User: A phenylalanine stands out among the aliphatic and charged side chains at a site on my target, a bacterial HEAT repeat domain-containing protein. How does my minibinder meet this surface?

Target: MNIMTQDIYNSIREILLCDEDIDFCCKLLLKITFNCDDWKWIQNVCIDIINSNREKNICGLAVTCIGHLARIHGKIEKERIFEVFNQQKDNPFINDRIGDAIDDIDMFVHE

Starting binder: NNELNLEIVLIVLIKVAQRVGASPETVKTIDEGKKSKEGIQKNIDIAKEKKEKNPEKKSFFGELIEALKESKKLV

Here is the predicted structure of the unmutated complex.
């Protein structure tokens, strides 16, 4: 039985995009990435974090978590993710993490 | 996965409780209440109290309470 409701998902999303406590947000993002089955919802939250240009640590973690989705589920929306990563190619705070996430996608996502 | 989904629900309850002024002691109680029916019941009771005192968040606390009740059945 799935105890995760739409209102709970919406609250998690609002926290991850808006809450000032970055360390808390990072812990929450990791927890949902490893424990929530809805990979597409997690991917979309990660994309929104990256595109919002939030604090560098949670943006970098969002990139890493896309790699985790690839490893855990074998699925992501490759074309959309590569476009998001390409838009960030000149961001020195997350470039190494983008490389790691691309490696995970190449290894585990077979479309 | 239901046990892990309970952890996520408790993390959300902690954040919302902090936003409405919960003490560090209440936060600690919430965090400890994931391993037993008694601990989950304490968290249900905390969420009910916060629901009553924060009517603008009534629907949200209501959904947390229902998730906790379902999780209690599984422990």
């Amino acid at each position: 039985m799935n105890i995760m409701t739409q209102d709970i998902y919406n609250s998690i999303r609002e926290i991850l995009l808006c809450d000032e406590d970055i360390d808390f947000c990072c812990k929450l993002l990791l927890k949902i990435t490893f424990n929530c089955d809805d990979w597409k919802w997690i991917q979309n939250v990660c994309i929104d974090i990256i595109n919002s240009n939030r604090e560098k640590n949670i943006c970098g973690l969002a990139v890493t978590c896309i790699g985790h989705l690839a490893r855990i589920h074998g699925k992501i929306e490759k074309e959309r993710i590569f476009e998001v990563f390409n838009q960030q190619k000149d961001n020195p705070f997350i470039n190494d993490r983008i490389g790691d996430a691309i490696d995970d996608i190449d290894m585990f996502v077979h479309e | 996965n239901n046990e892990l989904n309970l952890e996520i629900v408790l993390i959300v309850l902690i954040k919302v409780a902090q936003r409405v002024g919960a003490s560090p002691e209440t936060v600690k109680t919430i965090d400890e209440g994931k391993k037993s029916k008694e601990g989950i019941q304490k968290n249900i009771d905390i969420a009910k109290e916060k629901k009553e005192k924060n009517p603008e968040k009534k629907s949200f606390f209501g959904e947390l309470i229902e998730a906790l009740k379902e999780s209690k059945k599984l422990v």

Reply: Every complex here is modeled, so structures and binding outcomes are predictions, not measurements. The binder's first helix lies against that phenylalanine, Phe24, and the target's Ile12, Ile15 and Lys31. Its fourth helix covers target Asp7, Ile8 and Ser11.

User: What does Glu63Asp do to the binder?

Reply: Predicted affinity is about the same. Either acid on the fourth helix rests against target Asp7, so shortening the side chain leaves two negative charges close together. The starting sequence remains the working design.

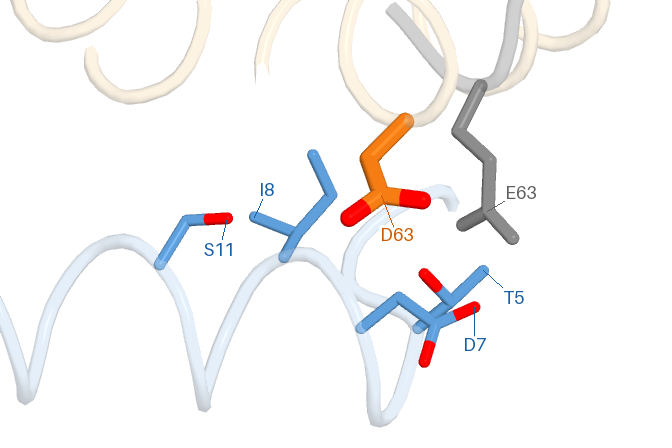
Glu63Asp near target Thr5, Asp7, Ile8 and Ser11, with the old side chain gray, the new one orange and target residues blue. These views use one predicted model apiece and draw its polar contacts as dashes; a bond that most other predictions lack is treated as absent in the text.

User: What about Ile11Leu?

Reply: Computed binding goes up sharply. On the first helix, isoleucine touches target Phe24 and Lys31, whereas leucine meets Phe24, Lys27 and Leu28. The two are equal in size, so the gain probably comes from shape, perhaps from reaching the hydrophobic Leu28. The swap joins the working design.

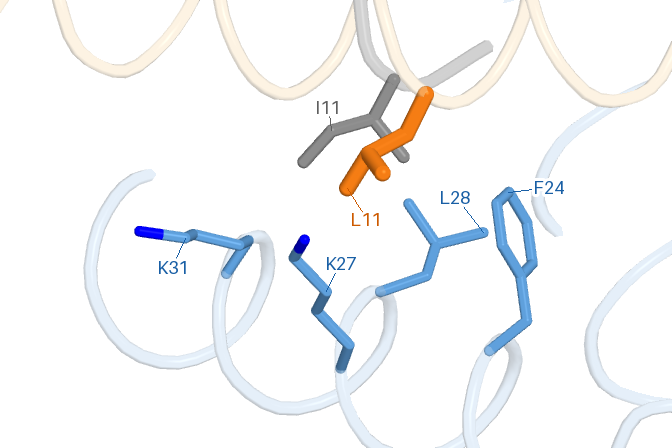
Ile11Leu beside target Phe24, Lys27, Leu28 and Lys31.

User: And Asn5Ser + Ala67Gln?

Reply: This variant is predicted to bind more tightly. Both old residues lean on target Ile3. Now the binder's loop residue Ser5 only grazes target Asn35, while Gln67 on the fourth helix extends to target Thr5, a plausible neighbor for a polar side chain. Binder Leu4 also gains target Ile8 and Tyr9, and binder Ser59 hydrogen-bonds to target Asp7, though binder Glu63 loses its bond to Thr5. Neither swap can take sole credit, and both are carried forward.

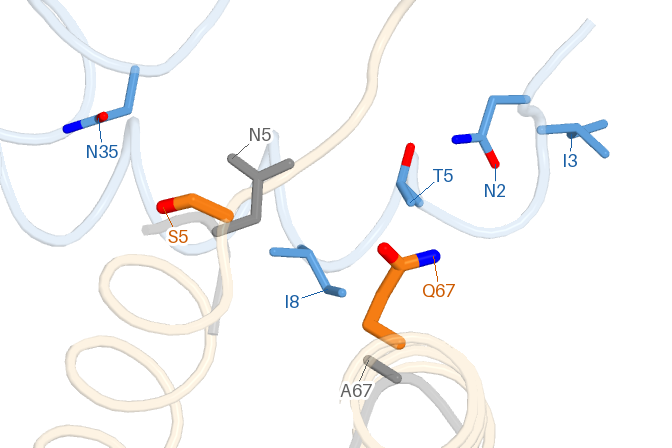
Asn5Ser + Ala67Gln with target residues including Ile3, Thr5 and Asn35.

User: How does Glu7Asn + Lys15Ser fare?

Reply: Predicted affinity is far lower. In the working design, Glu7 forms a salt bridge with target Lys31, and Lys15 forms one with target Asp19 while lying along Ile15 and Phe24. Short, neutral replacements would forfeit those charge pairs. However, the variant cannot be placed reliably on the target, so its contacts are unknown, as is each swap's share of the loss. Both are dropped.

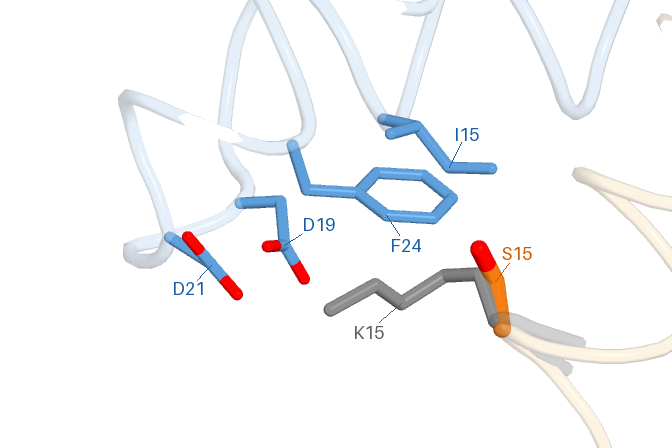
Lys15Ser laid onto the earlier design's pose, near target Ile15, Asp19, Asp21 and Phe24.

User: What happens with Lys15Phe alone?

Reply: It is predicted to bind much more weakly. The ring touches target Phe24 and Lys27 but gives up Ile15 and the Asp19 salt bridge. Binder Glu7 and Arg19 lose their bridges to target Lys31 and Glu14, and binder Ser59 loses its hydrogen bond, although the fourth helix makes new contacts with target Ser11 and Ile8. Lysine stays, and probably suits this spot because it offers both a hydrocarbon stem and a positive tip.

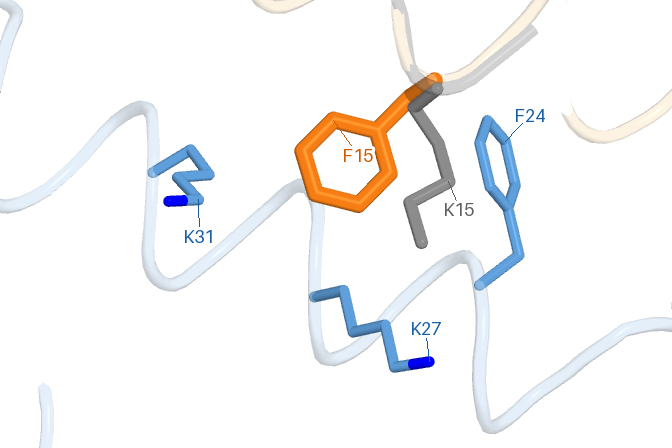
Lys15Phe with the old binder laid onto the new pose, near target Phe24, Lys27 and Lys31.

User: And Phe60Leu?

Reply: Predicted affinity is higher, and the working design takes the swap. Both side chains reach from the fourth helix to target Asp7, Ile8 and Ser11, so the contacts do not explain the gain. The smaller leucine may simply fit more comfortably against that helix.

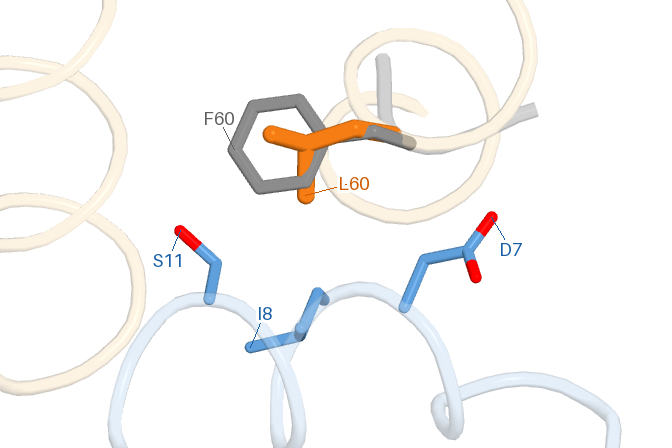
Phe60Leu beside target Asp7, Ile8 and Ser11.

User: What does Asn2Gln + Lys58Ala do?

Reply: Computed binding holds steady. The binder's Asn2, in a loop, touches the target's own Asn2, and glutamine lets that contact go. Binder position 58 has no lasting partner on the target as either lysine or alanine. Neither swap is kept.

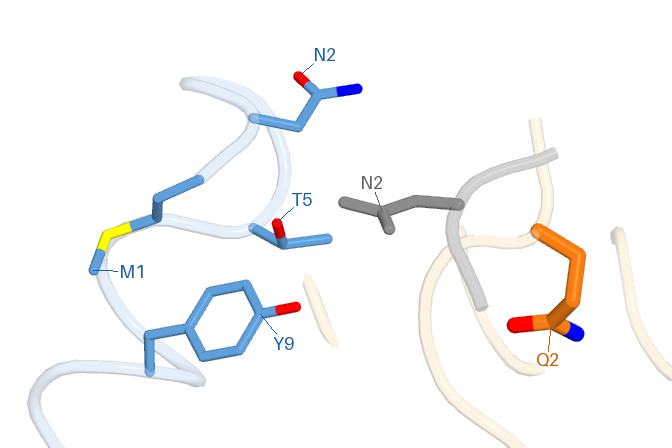
Asn2Gln near target Met1, Asn2, Thr5 and Tyr9.

User: How about Asn2Thr?

Reply: It is predicted to bind about equally well. Threonine also loses touch with target Asn2, which suggests that this contact between chain ends is worth little. The working design keeps asparagine.

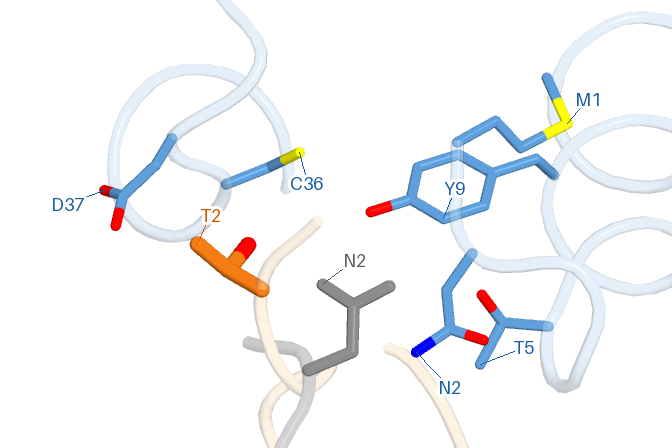
Asn2Thr with target residues including Asn2, Tyr9, Cys36 and Asp37.

User: And Leu4Val?

Reply: Predicted affinity hardly moves. Valine in this loop reaches the same target Thr5, Ile8 and Tyr9, so a smaller hydrophobic side chain seems sufficient. Elsewhere, binder Glu7 settles against target Lys31, and binder Ile8 leaves target Asn35. Leucine is retained.

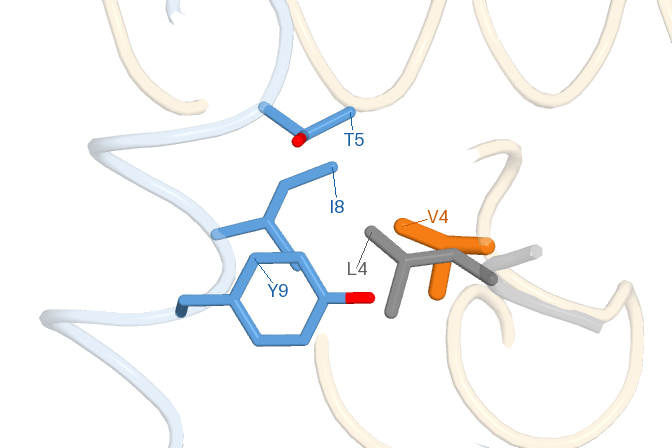
Leu4Val beside target Thr5, Ile8 and Tyr9.

User: What comes of Asn2Pro + Glu56Asp?

Reply: There is no clear change in computed binding. Proline gives up target Asn2, and neither acid at binder loop position 56 holds on to the target. Binder Glu3 now rests on target Tyr9 and hydrogen-bonds to it, with no evident net benefit. The pair is set aside.

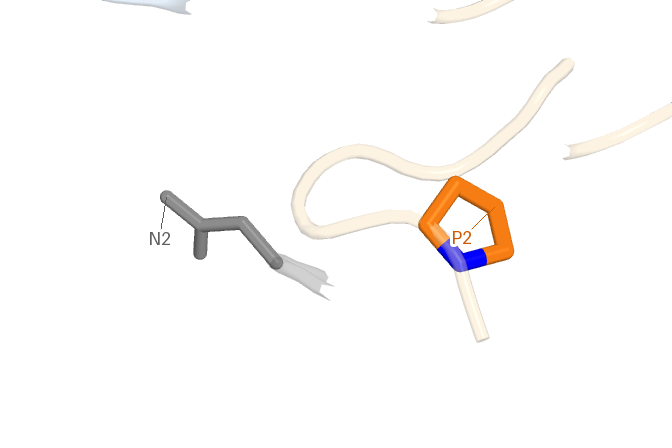
Asn2Pro with the old binder laid onto the new pose and no target residue near enough to draw.

User: What about Asn2His?

Reply: Predicted affinity is again similar, and the working design stands. Like glutamine, threonine and proline, histidine loses target Asn2 and finds no stable substitute. Such different side chains behaving alike suggests that the position contributes little.

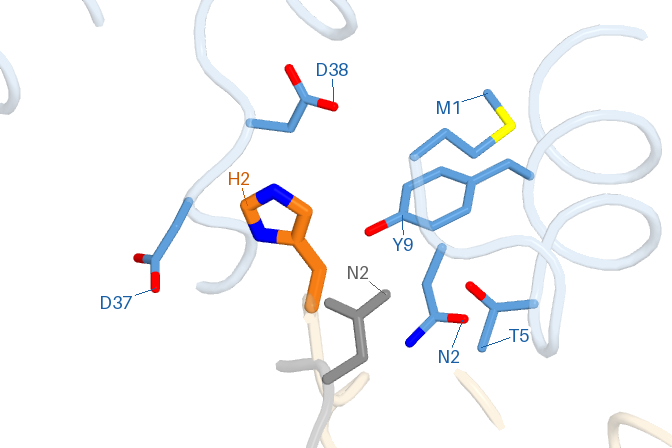
Asn2His with target residues including Asn2, Tyr9, Asp37 and Asp38.

User: How does Ser59His + Glu63Leu compare?

Reply: Computed binding goes down. Histidine keeps serine's hydrogen bond to target Asp7 and also leans on that residue. In the working design, Glu63 lies against target Met4, Thr5, Asp7 and Ile8 and hydrogen-bonds to the backbone of Gln6, Asp7 and Ile8. Leucine retains only the Met4 and Ile8 contacts. Binder Leu4 and Gln67 also lose target Thr5, and binder Leu60 loses Asp7.

Those backbone groups begin a target helix, where exposed amides welcome an acceptor that leucine cannot supply. Losing this cap is a likely cause, though the paired swaps leave it unproven. Neither is adopted.

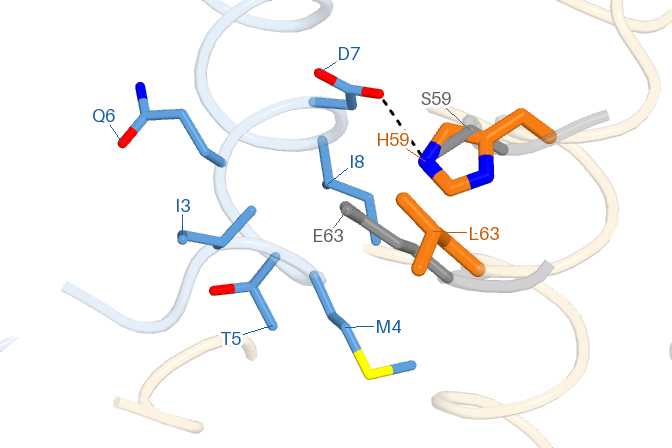
Ser59His + Glu63Leu beside the target stretch from Ile3 to Ile8.

User: And Ser59Lys?

Reply: The variant is predicted to bind neither better nor worse. Lysine lies against target Asp7 and replaces the hydrogen bond with a salt bridge. The cost of ordering and partly desolvating a long side chain may offset the attraction. Serine stays.

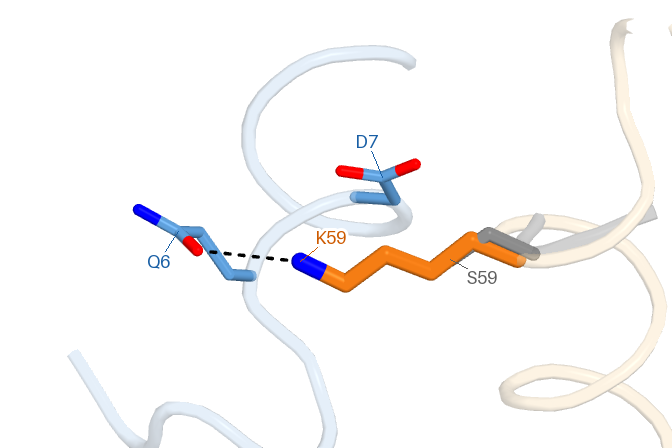
Ser59Lys near target Gln6 and Asp7.

User: What does Leu11Thr do?

Reply: Computed binding stays roughly level, and leucine remains. Of leucine's partners in the working design, target Phe24, Lys27, Leu28 and Lys31, threonine still touches Phe24 and Leu28 and makes a hydrogen bond to Lys31. Binder Glu7 also comes to rest on that lysine. Threonine is beta-branched like the original isoleucine, so branching alone cannot explain isoleucine's poorer showing. Contact with Leu28, which leucine and threonine share, fits the pattern better.

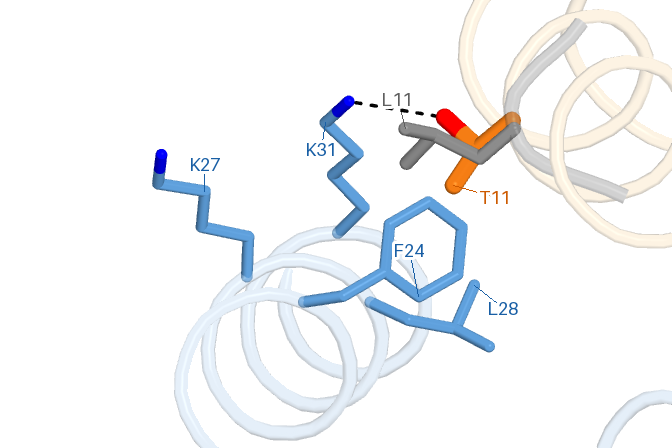
Leu11Thr beside target Phe24, Lys27, Leu28 and Lys31.

User: How about Ser36Asp + Glu63Gln?

Reply: Predicted affinity is essentially unchanged. Binder loop position 36 has no regular target contact either way. Glutamine keeps glutamate's packing and backbone hydrogen bonds, adds one to the backbone of target Ile3, and removes the negative charge beside target Asp7. That suggests hydrogen bonding matters more here than charge. Neither swap is carried forward.

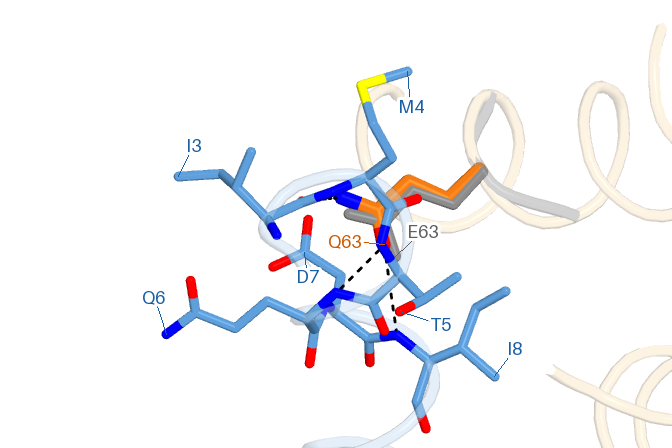
Glu63Gln beside the target stretch from Ile3 to Ile8.

User: And Leu64Lys?

Reply: This one is predicted to bind far worse, and is discarded. Leucine on the fourth helix sits against target Ile8, which lysine scarcely reaches. Binder Leu4, Ile8 and Leu60 also lose target Thr5, Asn35 and Asp7, respectively. A charge at this hydrophobic spot probably unsettles the surrounding interface.

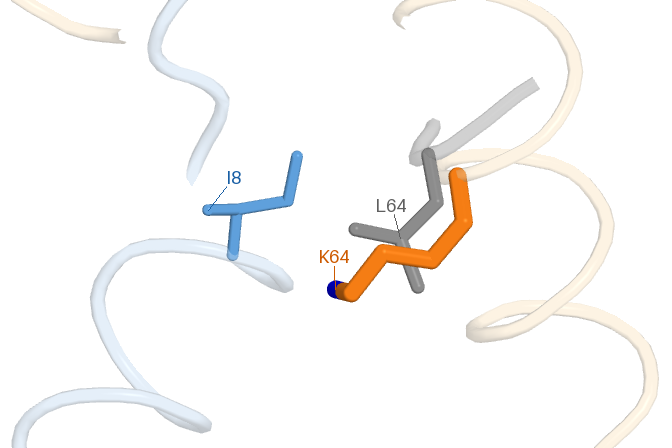
Leu64Lys near target Ile8.

User: Which design ranks best overall?

Reply: The working design with Asn5Ser + Ile11Leu + Phe60Leu + Ala67Gln, which is predicted to bind far more tightly than the start, though several of its variants rank about level with it.

Its sequence: NNELSLEIVLLVLIKVAQRVGASPETVKTIDEGKKSKEGIQKNIDIAKEKKEKNPEKKSLFGELIEQLKESKKLV

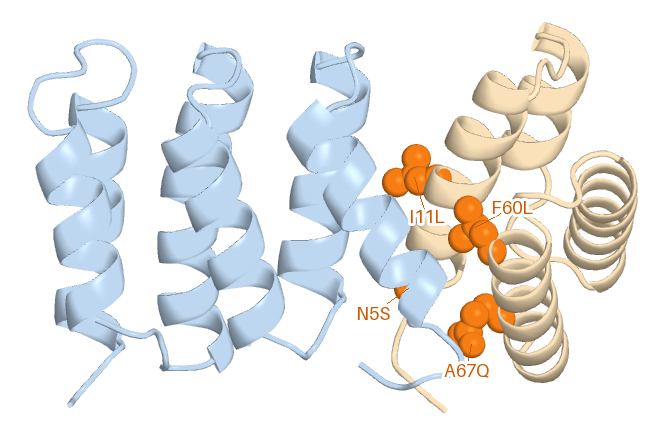
The whole final complex, with the target pale blue, the binder pale orange and side chains that differ from the start as orange spheres.

User: So what does this target want from a binder?

Reply: The predictions favor two helices with hydrophobic contacts bordered by polar ones. On the binder's first helix, Ile8 and Val12 cover target Ile32 and Ile12, and position 11 does best when it reaches target Phe24 and Leu28, as leucine and threonine do. Binder Lys15 supplies packing and a positive charge for target Asp19, while binder Arg19 pairs with both Glu14 and Asp19.

On the fourth helix, they favor leucines at 60 and 64 against target Ile8, and a hydrogen-bonding glutamate or glutamine at 63 for the start of the target helix. Serine or lysine at 59 serves target Asp7. Binder Ser5 and Gln67 are supported only as a pair, leucine and valine both suit position 4, and position 2 is permissive.

The modeled results argue against isoleucine at 11, phenylalanine at 15 or 60, and lysine at 64. They also disfavor removing the charges at 7 and 15 together, or combining histidine at 59 with leucine at 63.